The target is a nuclear transport factor 2 family protein.

Target sequence, whose residues carry no prefix below: MTQTESVVQELLALDQERLQAMADNDVDTLNRILSDDLSYVHTSAAVDTKESFTSGIASGRLNYESIVSSNTAVRLYGDDTALVTGNADVRVNGNEFSLQFTDVYIKKDAGWQLVSWHATRLP

Starting antibody Fv, numbered sequentially along its heavy (H:) and light (L:) chains: VH: QVQLQQSGPRLVRPSQTLSLTCAISGDSDKTRAKFYSWIRQSPSRGLEWLGRTLFKVKWTNDYAVSVKSRITVNPDTSRNQFTLQLNSVTPEDTALYYCARRGKGPYILDIWGQGTLVTVSS VL: QSALTQPASVSGSPGQSITISCTGTSSAIGDYNFVSWYQQHPDKAPKVLLYEVSKRPSGVSSRFSGSKSGNTASLTISGLQAEDQADYHCSSYVAFVGYVFGGGTKLTVL

Here is the predicted structure of the unmutated complex.
Amino acid sequence: MTQTESVVQELLALDQERLQAMADNDVDTLNRILSDDLSYVHTSAAVDTKESFTSGIASGRLNYESIVSSNTAVRLYGDDTALVTGNADVRVNGNEFSLQFTDVYIKKDAGWQLVSWHATRLP
Amino acid sequence: QVQLQQSGPRLVRPSQTLSLTCAISGDSDKTRAKFYSWIRQSPSRGLEWLGRTLFKVKWTNDYAVSVKSRITVNPDTSRNQFTLQLNSVTPEDTALYYCARRGKGPYILDIWGQGTLVTVSS
Amino acid sequence: QSALTQPASVSGSPGQSITISCTGTSSAIGDYNFVSWYQQHPDKAPKVLLYEVSKRPSGVSSRFSGSKSGNTASLTISGLQAEDQADYHCSSYVAFVGYVFGGGTKLTVL
Repeated sequence: MTQTESVVQELLALDQERLQAMADNDVDTLNRILSDDLSYVHTSAAVDTKESFTSGIASGRLNYESIVSSNTAVRLYGDDTALVTGNADVRVNGNEFSLQFTDVYIKKDAGWQLVSWHATRLP
Repeated sequence: QVQLQQSGPRLVRPSQTLSLTCAISGDSDKTRAKFYSWIRQSPSRGLEWLGRTLFKVKWTNDYAVSVKSRITVNPDTSRNQFTLQLNSVTPEDTALYYCARRGKGPYILDIWGQGTLVTVSS
Repeated sequence: QSALTQPASVSGSPGQSITISCTGTSSAIGDYNFVSWYQQHPDKAPKVLLYEVSKRPSGVSSRFSGSKSGNTASLTISGLQAEDQADYHCSSYVAFVGYVFGGGTKLTVL
């Protein structure tokens, strides 16, 4: 596996770990992966910060009963910037829908962190 | 260590309700989401997931389409257990029934009960 | 009908390697990485061997490995031992459906 392929696999695994942490209410894992300056744009156009997002997970305002990504791909820009794109099927607070997303990850001293999630609802 | 211990009757008549209990021991981390499922196994259909109950902030349920109209999974936090109720059973519901817990990995069923063979017969 | 297709049986000799296939749809296997494998000895509950296609829980031997290509996942058992004789089940999680299982594969160690 090349170094580029290894970084791509690392980011795909990290993004999957983040989604699973949302479904598990694993706030400790979310605090590690989410950047302090996160902008999380939901399909409704509502925007969460890292603090409001993790609080939402903990309180059940954001109750992800499942969130399942597919068709995921990584684009690398320089050594410290990556986009993860894909689709997700979501059941949140009893509502089922599909979405298309773009994630932006920035590599920091402690590793890659999510700085932006932007989702559009699919019909 | 987390353990799941099953109980319930082994014989149920057609049209009655099948009722099984799964007792949970050793699952002491109250800060994590809890996911508990019922699965059954028969020679003709193999393993078949029936549904789950999950707790994150409140208990919610998720059921397989094939049994959704007949199934209820109820948590009982005071007794540290959860139950399966399957209404209007037929001989096709004869199976070995398991309860299971979801582990930390995505969609892994890491702890299973010992199994209860339920026969639906007159 | 099982949502995932496995061979009904496979066999091998001690020390050999064997592979068990699990074939599904793009929504069950191809587009997702939620395949798990369970080992079940007679009169015992299933025990997880692998999850996320290829990851091993703590305590599972490295002789068990997994992979996926297209809509087919594979469990490989290397250095086959007598105690590996058991039933093997694949499973996946399908969005809006839940868990689905293969029909199971009986492994005989000759």

All structures and binding effects described here are computed rather than measured.

## Trial 1: H:R32K, L:D31L and L:Y32R

The predicted verdict on H:R32K, L:D31L and L:Y32R together is strongly destabilizing for binding. In the starting design, our first template, L:Tyr32 of CDR-L1 lies against target Val68, Ser69 and Ser70 and hydrogen-bonds to Asp89. Neighbouring L:Asp31 only grazes the target, and H:Arg32 in CDR-H1 has no lasting contact. The variant cannot be placed reliably on the target. Losing the tyrosine ring is a plausible cause, but the three swaps cannot be separated here, and none is kept.

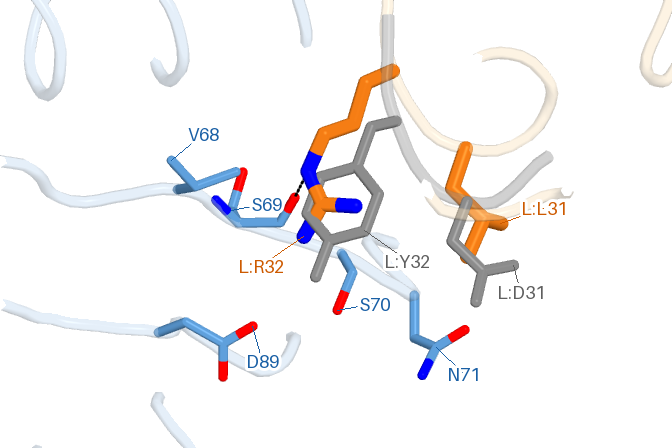
L:Y32R and L:D31L beside target Val68, Ser69, Ser70, Asn71 and Asp89, with old side chains gray, new ones orange and target residues blue. These views use one predicted model apiece and draw its polar contacts as dashes; the description keeps to bonds found in a majority of the models.

## Trial 2: L:D31L

On its own, L:D31L has a very unfavorable computed effect on binding. The aspartate only brushes Ser69, Ser70 and Asn71, yet with leucine there is no convincing bound arrangement. A charged group becomes a hydrophobic one beside a polar patch, but such faint contacts do not explain so large a loss. The template stays.

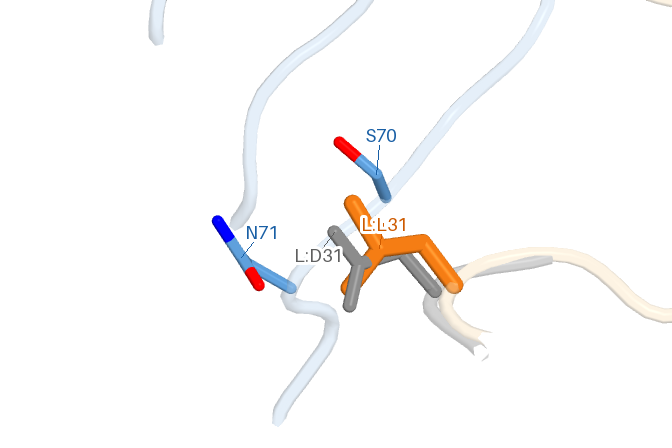
L:D31L beside target Ser70 and Asn71.

## Trial 3: H:R102Q

The way I read the prediction, H:R102Q is a large loss for binding. H:Arg102 in CDR-H3 forms a salt bridge with Asp24, on a target helix. Glutamine can still donate hydrogen bonds but has no charge, and the variant finds no clear docking position. I infer that this template relies on the charge to engage Asp24. The swap is dropped.

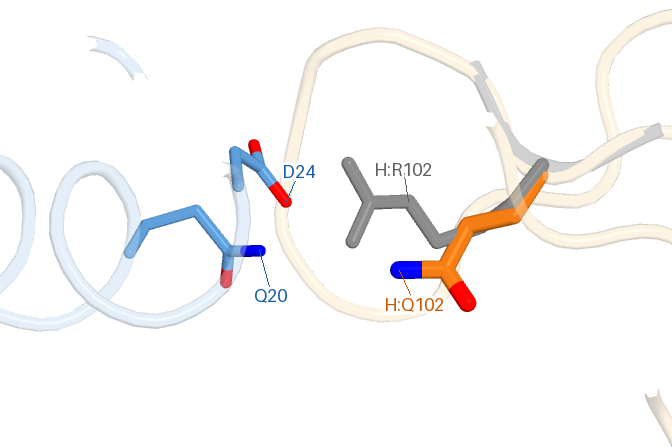
H:R102Q laid onto the template's pose, with target Gln20 and Asp24.

## Trial 4: H:R32K, H:R102K and L:A28D

Predicted affinity for H:R32K with H:R102K and L:A28D is improved. H:Lys32 makes a salt bridge to Asp26 in a target loop, where the arginine had no steady partner, and H:Lys102 preserves the bridge to Asp24. Position L:28 in CDR-L1 makes no lasting contact as either alanine or aspartate.

Elsewhere, H:Pro106 now rests on Gln16, H:Tyr107 hydrogen-bonds to the backbone of Ile67, and L:Ala95 reaches Val68. The extra charge pair is an attractive explanation, though no swap is isolated. All three go into the new template.

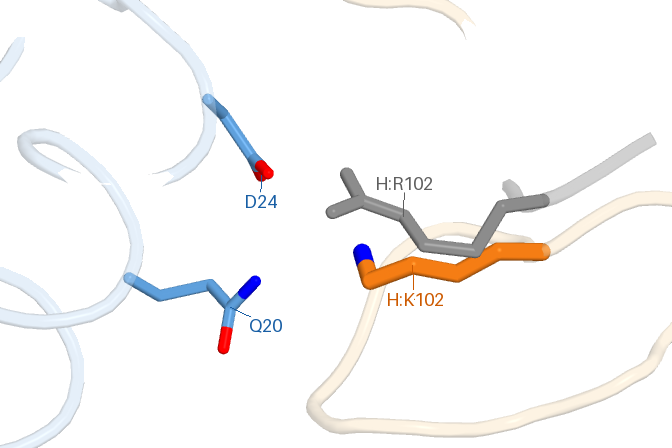
H:R102K beside target Gln20 and Asp24.

## Trial 5: H:R52H

The H:R52H variant shows sharply reduced binding in the model. H:Arg52 in CDR-H2 donates a hydrogen bond to the backbone of Glu65. Histidine, probably too short to span that distance, has no steady contact. H:Lys56 picks up a bond to the Met22 backbone, which evidently does not compensate, and the template keeps its arginine.

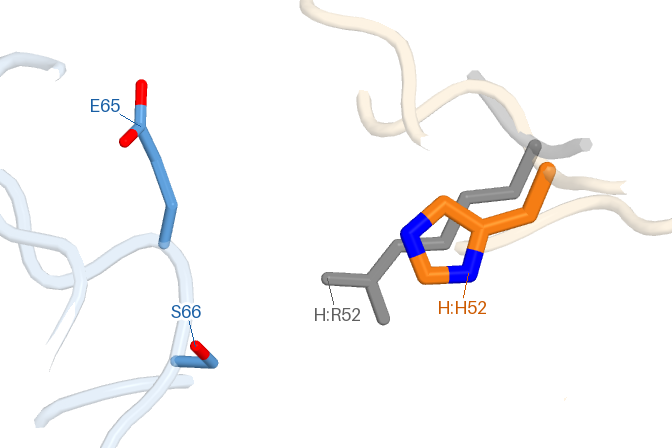
H:R52H beside target Glu65 and Ser66.

## Trial 6: H:V57M, H:T60R and H:N61S

With H:V57M, H:T60R and H:N61S in CDR-H2, the antibody is expected to bind less readily. H:Met57 sits against Gly60 as the valine did, and H:Ser61 gives up the asparagine's glancing touch on Arg91. H:Arg60 turns the threonine's marginal contact with Glu65 into a salt bridge, but also presses against Arg91, bringing two positive charges together.

Nearby, H:Arg52 loses its bond to Glu65. H:Lys56 trades its Asn25 packing and side-chain bond to Asn63 for contacts with Met22 and Ala23 and a bond from its own backbone to Asn63. Repulsion and rearrangement may outweigh the new bridge. None of the swaps is retained.

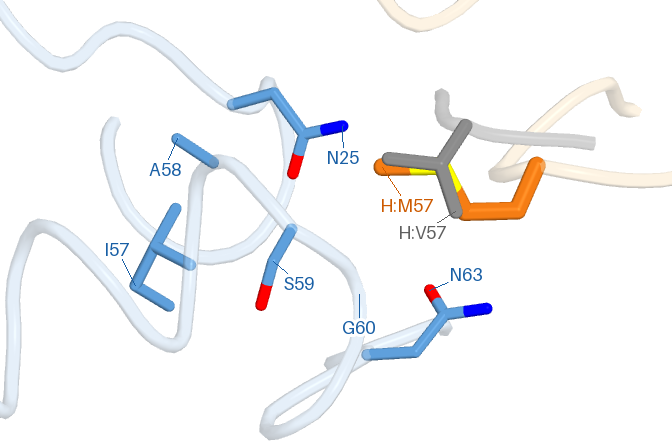
H:V57M among target Asn25, Ser59, Gly60 and Asn63.

## Trial 7: H:L54Y, L:F34Q and L:F96E

For H:L54Y, L:F34Q and L:F96E, the computed verdict is severely destabilizing for binding. In the template, H:Leu54 of CDR-H2 leans on Glu65, L:Phe34 of CDR-L1 covers Gln16 and Val68, and L:Phe96 of CDR-L3 lies across Asp89, Val90 and Glu96. The variant has no trustworthy pose. It removes two aromatic packing surfaces and would put a carboxylate near two target acids. Either could hurt, as could the bulkier tyrosine. The template is unchanged.

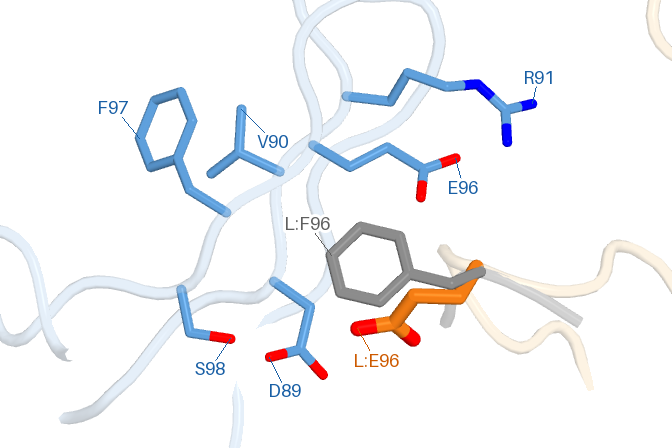
L:F96E beside target Asp89, Val90, Arg91 and Glu96.

## Trial 8: H:F35W, H:K56N and H:P106H

The modelled effect of H:F35W, H:K56N and H:P106H on binding is highly unfavorable. H:Lys56 normally hydrogen-bonds to Asn63 and the backbones of Ala23 and Tyr64 while lying along Asn25, and asparagine lacks its reach and charge. The other swaps enlarge H:Phe35 in CDR-H1, which skims Ala23 and Asp24, and remove the rigid CDR-H3 proline that rests on Gln16. No well-defined complex emerges, so I cannot divide the blame. All three are discarded.

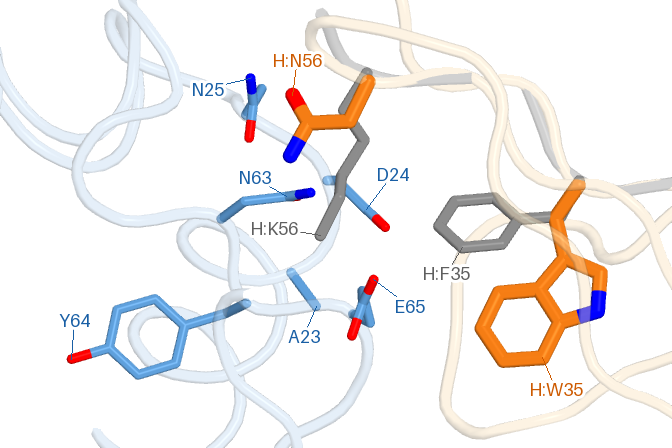
H:K56N and H:F35W laid onto the template's pose, with target Ala23, Asp24, Asn25, Asn63 and Tyr64.

## Trial 9: H:K102H

As I see it, H:K102H is a major predicted loss for binding. The lysine pairs with Asp24, whereas the variant, with a shorter and mostly neutral histidine, does not dock convincingly. Arginine and lysine both support a complex here and glutamine and histidine do not, which suggests that these templates need a long, positive side chain. Lysine stays.

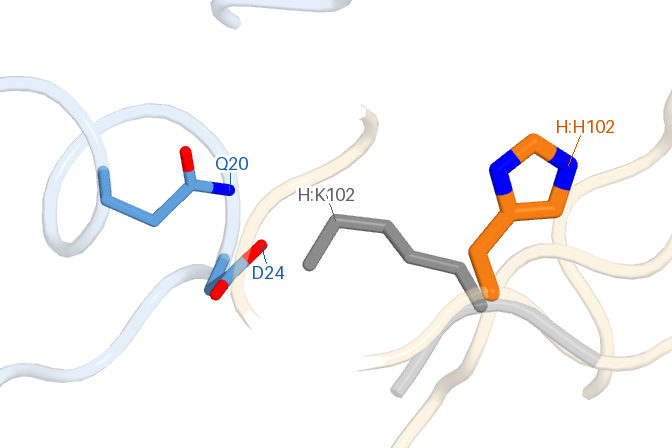
H:K102H laid onto the template's pose, with target Gln20 and Asp24.

## Trial 10: H:A33H, H:K56H and L:D31Q

Computed affinity for H:A33H, H:K56H and L:D31Q is badly compromised. H:Ala33 in CDR-H1 nestles against Asp24, close enough for their backbones to hydrogen-bond, so histidine may not fit. At H:56, a ring is unlikely to reproduce lysine's several hydrogen bonds. L:Asp31 has only slight contacts with Ser70 and Asn71 to lose. The variant's placement is too uncertain to check these ideas, and the template stands.

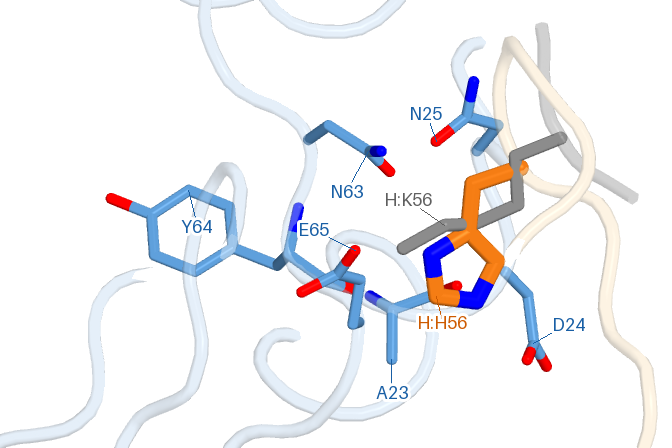
H:K56H laid onto the template's pose, with target Ala23, Asn25, Asn63 and Tyr64.

## Trial 11: H:A33I, H:F35N and L:A95I

The variant with H:A33I, H:F35N and L:A95I shows much weaker predicted binding. Both alanines sit directly on the target, H:Ala33 on Asp24 and L:Ala95 of CDR-L3 on Val68 and Asp89. Branched isoleucines could crowd these spots, while H:F35N removes the ring near Ala23 and Asp24. With no reliable pose, crowding remains a guess. Nothing is carried forward.

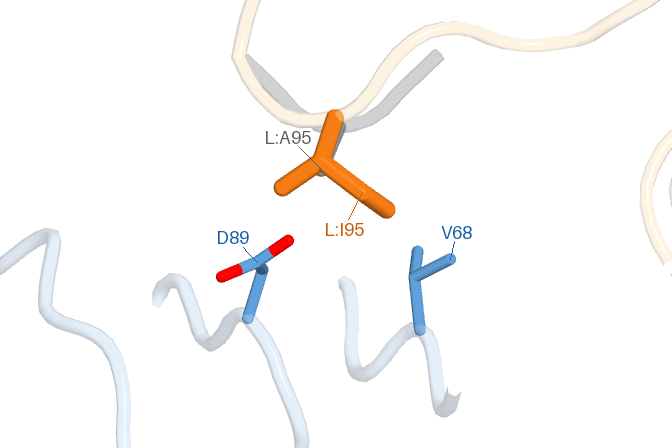
L:A95I laid onto the template's pose, with target Val68 and Asp89.

## Trial 12: H:A33H and H:K56I

Given H:A33H and H:K56I, the antibody is predicted to bind far less readily. Histidine again adds bulk where alanine fits against Asp24, and isoleucine's side chain cannot make lysine's bonds to Ala23, Asn63 and Tyr64. No clear binding mode appears. Either swap could be responsible, and both are left behind.

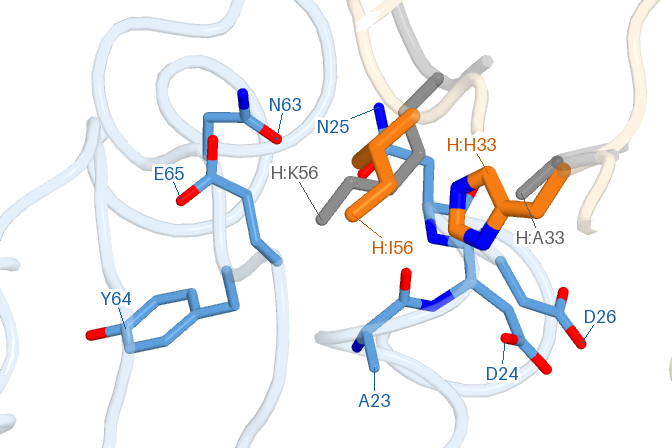
H:K56I and H:A33H laid onto the template's pose, with target Ala23, Asp24, Asn25, Asn63 and Tyr64.

## Trial 13: H:F35Y

The predicted verdict on H:F35Y is stabilizing for binding. Where phenylalanine only skims Ala23 and Asp24, tyrosine settles against Asp24 and hydrogen-bonds to both it and Gln20. One added hydroxyl apparently lets the ring engage this polar helix surface, and H:Lys56 also closes onto Asp24.

The H:Lys102 salt bridge and the H:Arg52 bond to Glu65 both disappear, so neither contact is indispensable in this setting. Tyrosine may be taking over as the partner for Asp24. This variant becomes the template.

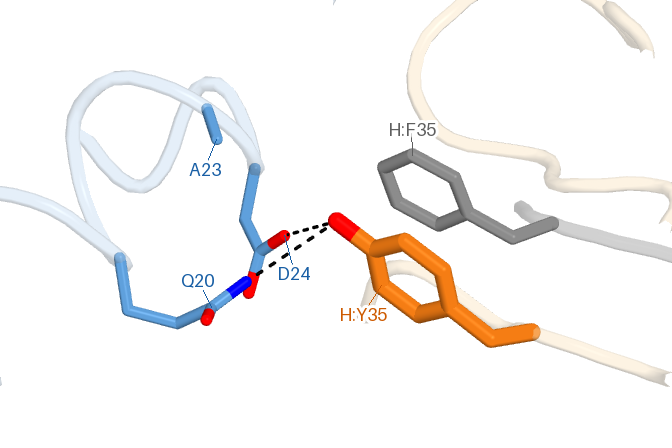
H:F35Y beside target Gln20, Ala23 and Asp24.

## Trial 14: L:D31L and L:V35I

Together, L:D31L and L:V35I have a favorable computed effect on binding. In the current template, L:Asp31 lies against Asn71, with a hydrogen bond between their backbones. Leucine rests on Ser70 instead, and L:Phe96 gains contact with Arg91. Position L:35 has no steady target contact before or after.

The same leucine was very costly in trial 2, so its effect appears to depend on context. L:Ile35 may adjust CDR-L1, or the swaps adopted since then may make leucine acceptable; the contacts do not say which. Both swaps join the template.

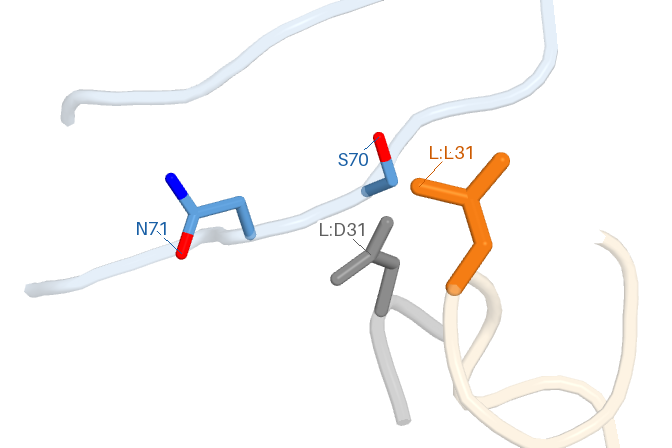
L:D31L beside target Ser70 and Asn71.

## Trial 15: L:Y32R

To my eye, L:Y32R is a heavy loss for modelled binding. Tyrosine covers Val68 and Ser70 and hydrogen-bonds to Asp89. Arginine could in principle pair with that acid, but the variant has no dependable pose. This isolated swap suggests that a flat ring on the target's strand matters more than a complementary charge. Tyrosine stays.

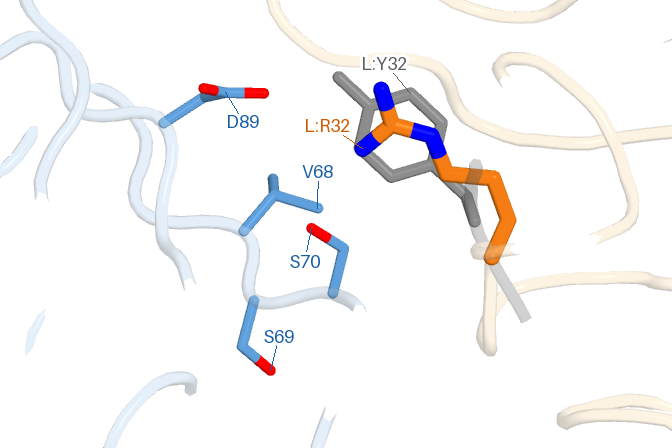
L:Y32R beside target Val68, Ser69, Ser70 and Asp89.

## Trial 16: H:G103A, L:Y32R and L:A95P

Expected affinity for H:G103A, L:Y32R and L:A95P is compromised. Here L:Arg32 does form a salt bridge with Asp89, but without the tyrosine's packing on Val68 and Ser70. L:Pro95 keeps alanine's contacts with Val68 and Asp89, and H:103 in CDR-H3 has no steady contact either way.

The pose shifts. H:Ala33 gains a backbone bond with Asp24, while H:Tyr35 leaves Gln20 and Asp24 to lie against Ala23 and bond to its backbone. The new contacts seem not to repay those lost, and the template is retained.

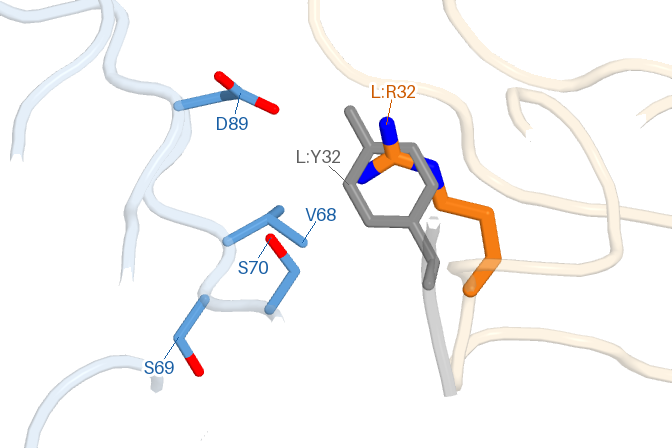
L:Y32R beside target Val68, Ser69, Ser70 and Asp89.

## The resulting design

The best design is the template from trial 14, carrying H:R32K, H:F35Y, H:R102K, L:A28D, L:D31L and L:V35I. It is predicted to bind far better than the starting antibody, with a confidently modelled interface.

Its sequence: VH: QVQLQQSGPRLVRPSQTLSLTCAISGDSDKTKAKYYSWIRQSPSRGLEWLGRTLFKVKWTNDYAVSVKSRITVNPDTSRNQFTLQLNSVTPEDTALYYCARKGKGPYILDIWGQGTLVTVSS VL: QSALTQPASVSGSPGQSITISCTGTSSDIGLYNFISWYQQHPDKAPKVLLYEVSKRPSGVSSRFSGSKSGNTASLTISGLQAEDQADYHCSSYVAFVGYVFGGGTKLTVL

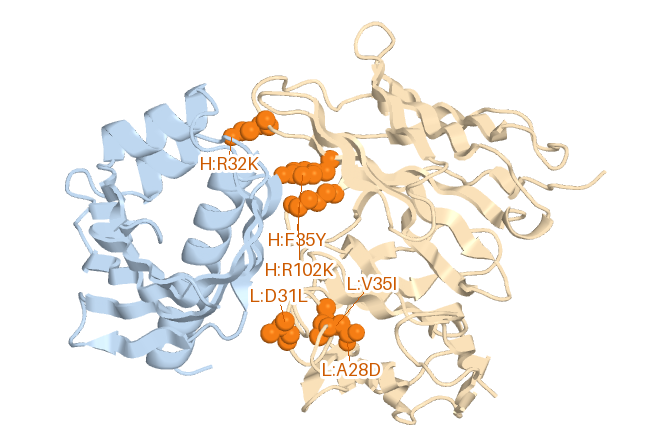
The whole final complex, with the target pale blue, the binder pale orange and side chains that differ from the start as orange spheres.

## What this target wants

Around target Gln20 to Asp26, the predictions favor hydrogen-bond donors and positive charge from the heavy chain: H:Tyr35 for Gln20 and Asp24, H:Lys32 for Asp26, and H:Lys56 for Asn25 and the Ala23 backbone. Small H:Ala33 fits against Asp24. They also favor keeping arginine at H:52 and lysine or arginine at H:102, although those preferences were tested only before H:Tyr35 arrived and their contacts lapsed.

Across the target's strands, they favor aromatic packing from the light chain. L:Tyr32, L:Phe34 and L:Tyr93 gather around Val68 with compact L:Ala95, and L:Phe96 covers Asp89 to Arg91 and Glu96. Polar links supplement this, from L:Tyr32 to Asp89, H:Tyr107 to the Ile67 backbone and framework H:Asp62 to Arg91.

The predictions most clearly disfavor trading the L:Tyr32 ring for arginine, even when a salt bridge results. More tentatively, because those swaps came in groups, they disfavor bulk at H:33, isoleucine at L:95, replacing H:Lys56, removing the light-chain phenylalanines at the interface, and placing like charges together. At the rim, leucine at L:31 is favored only in the company of other swaps, so such a position is best judged afresh on each template.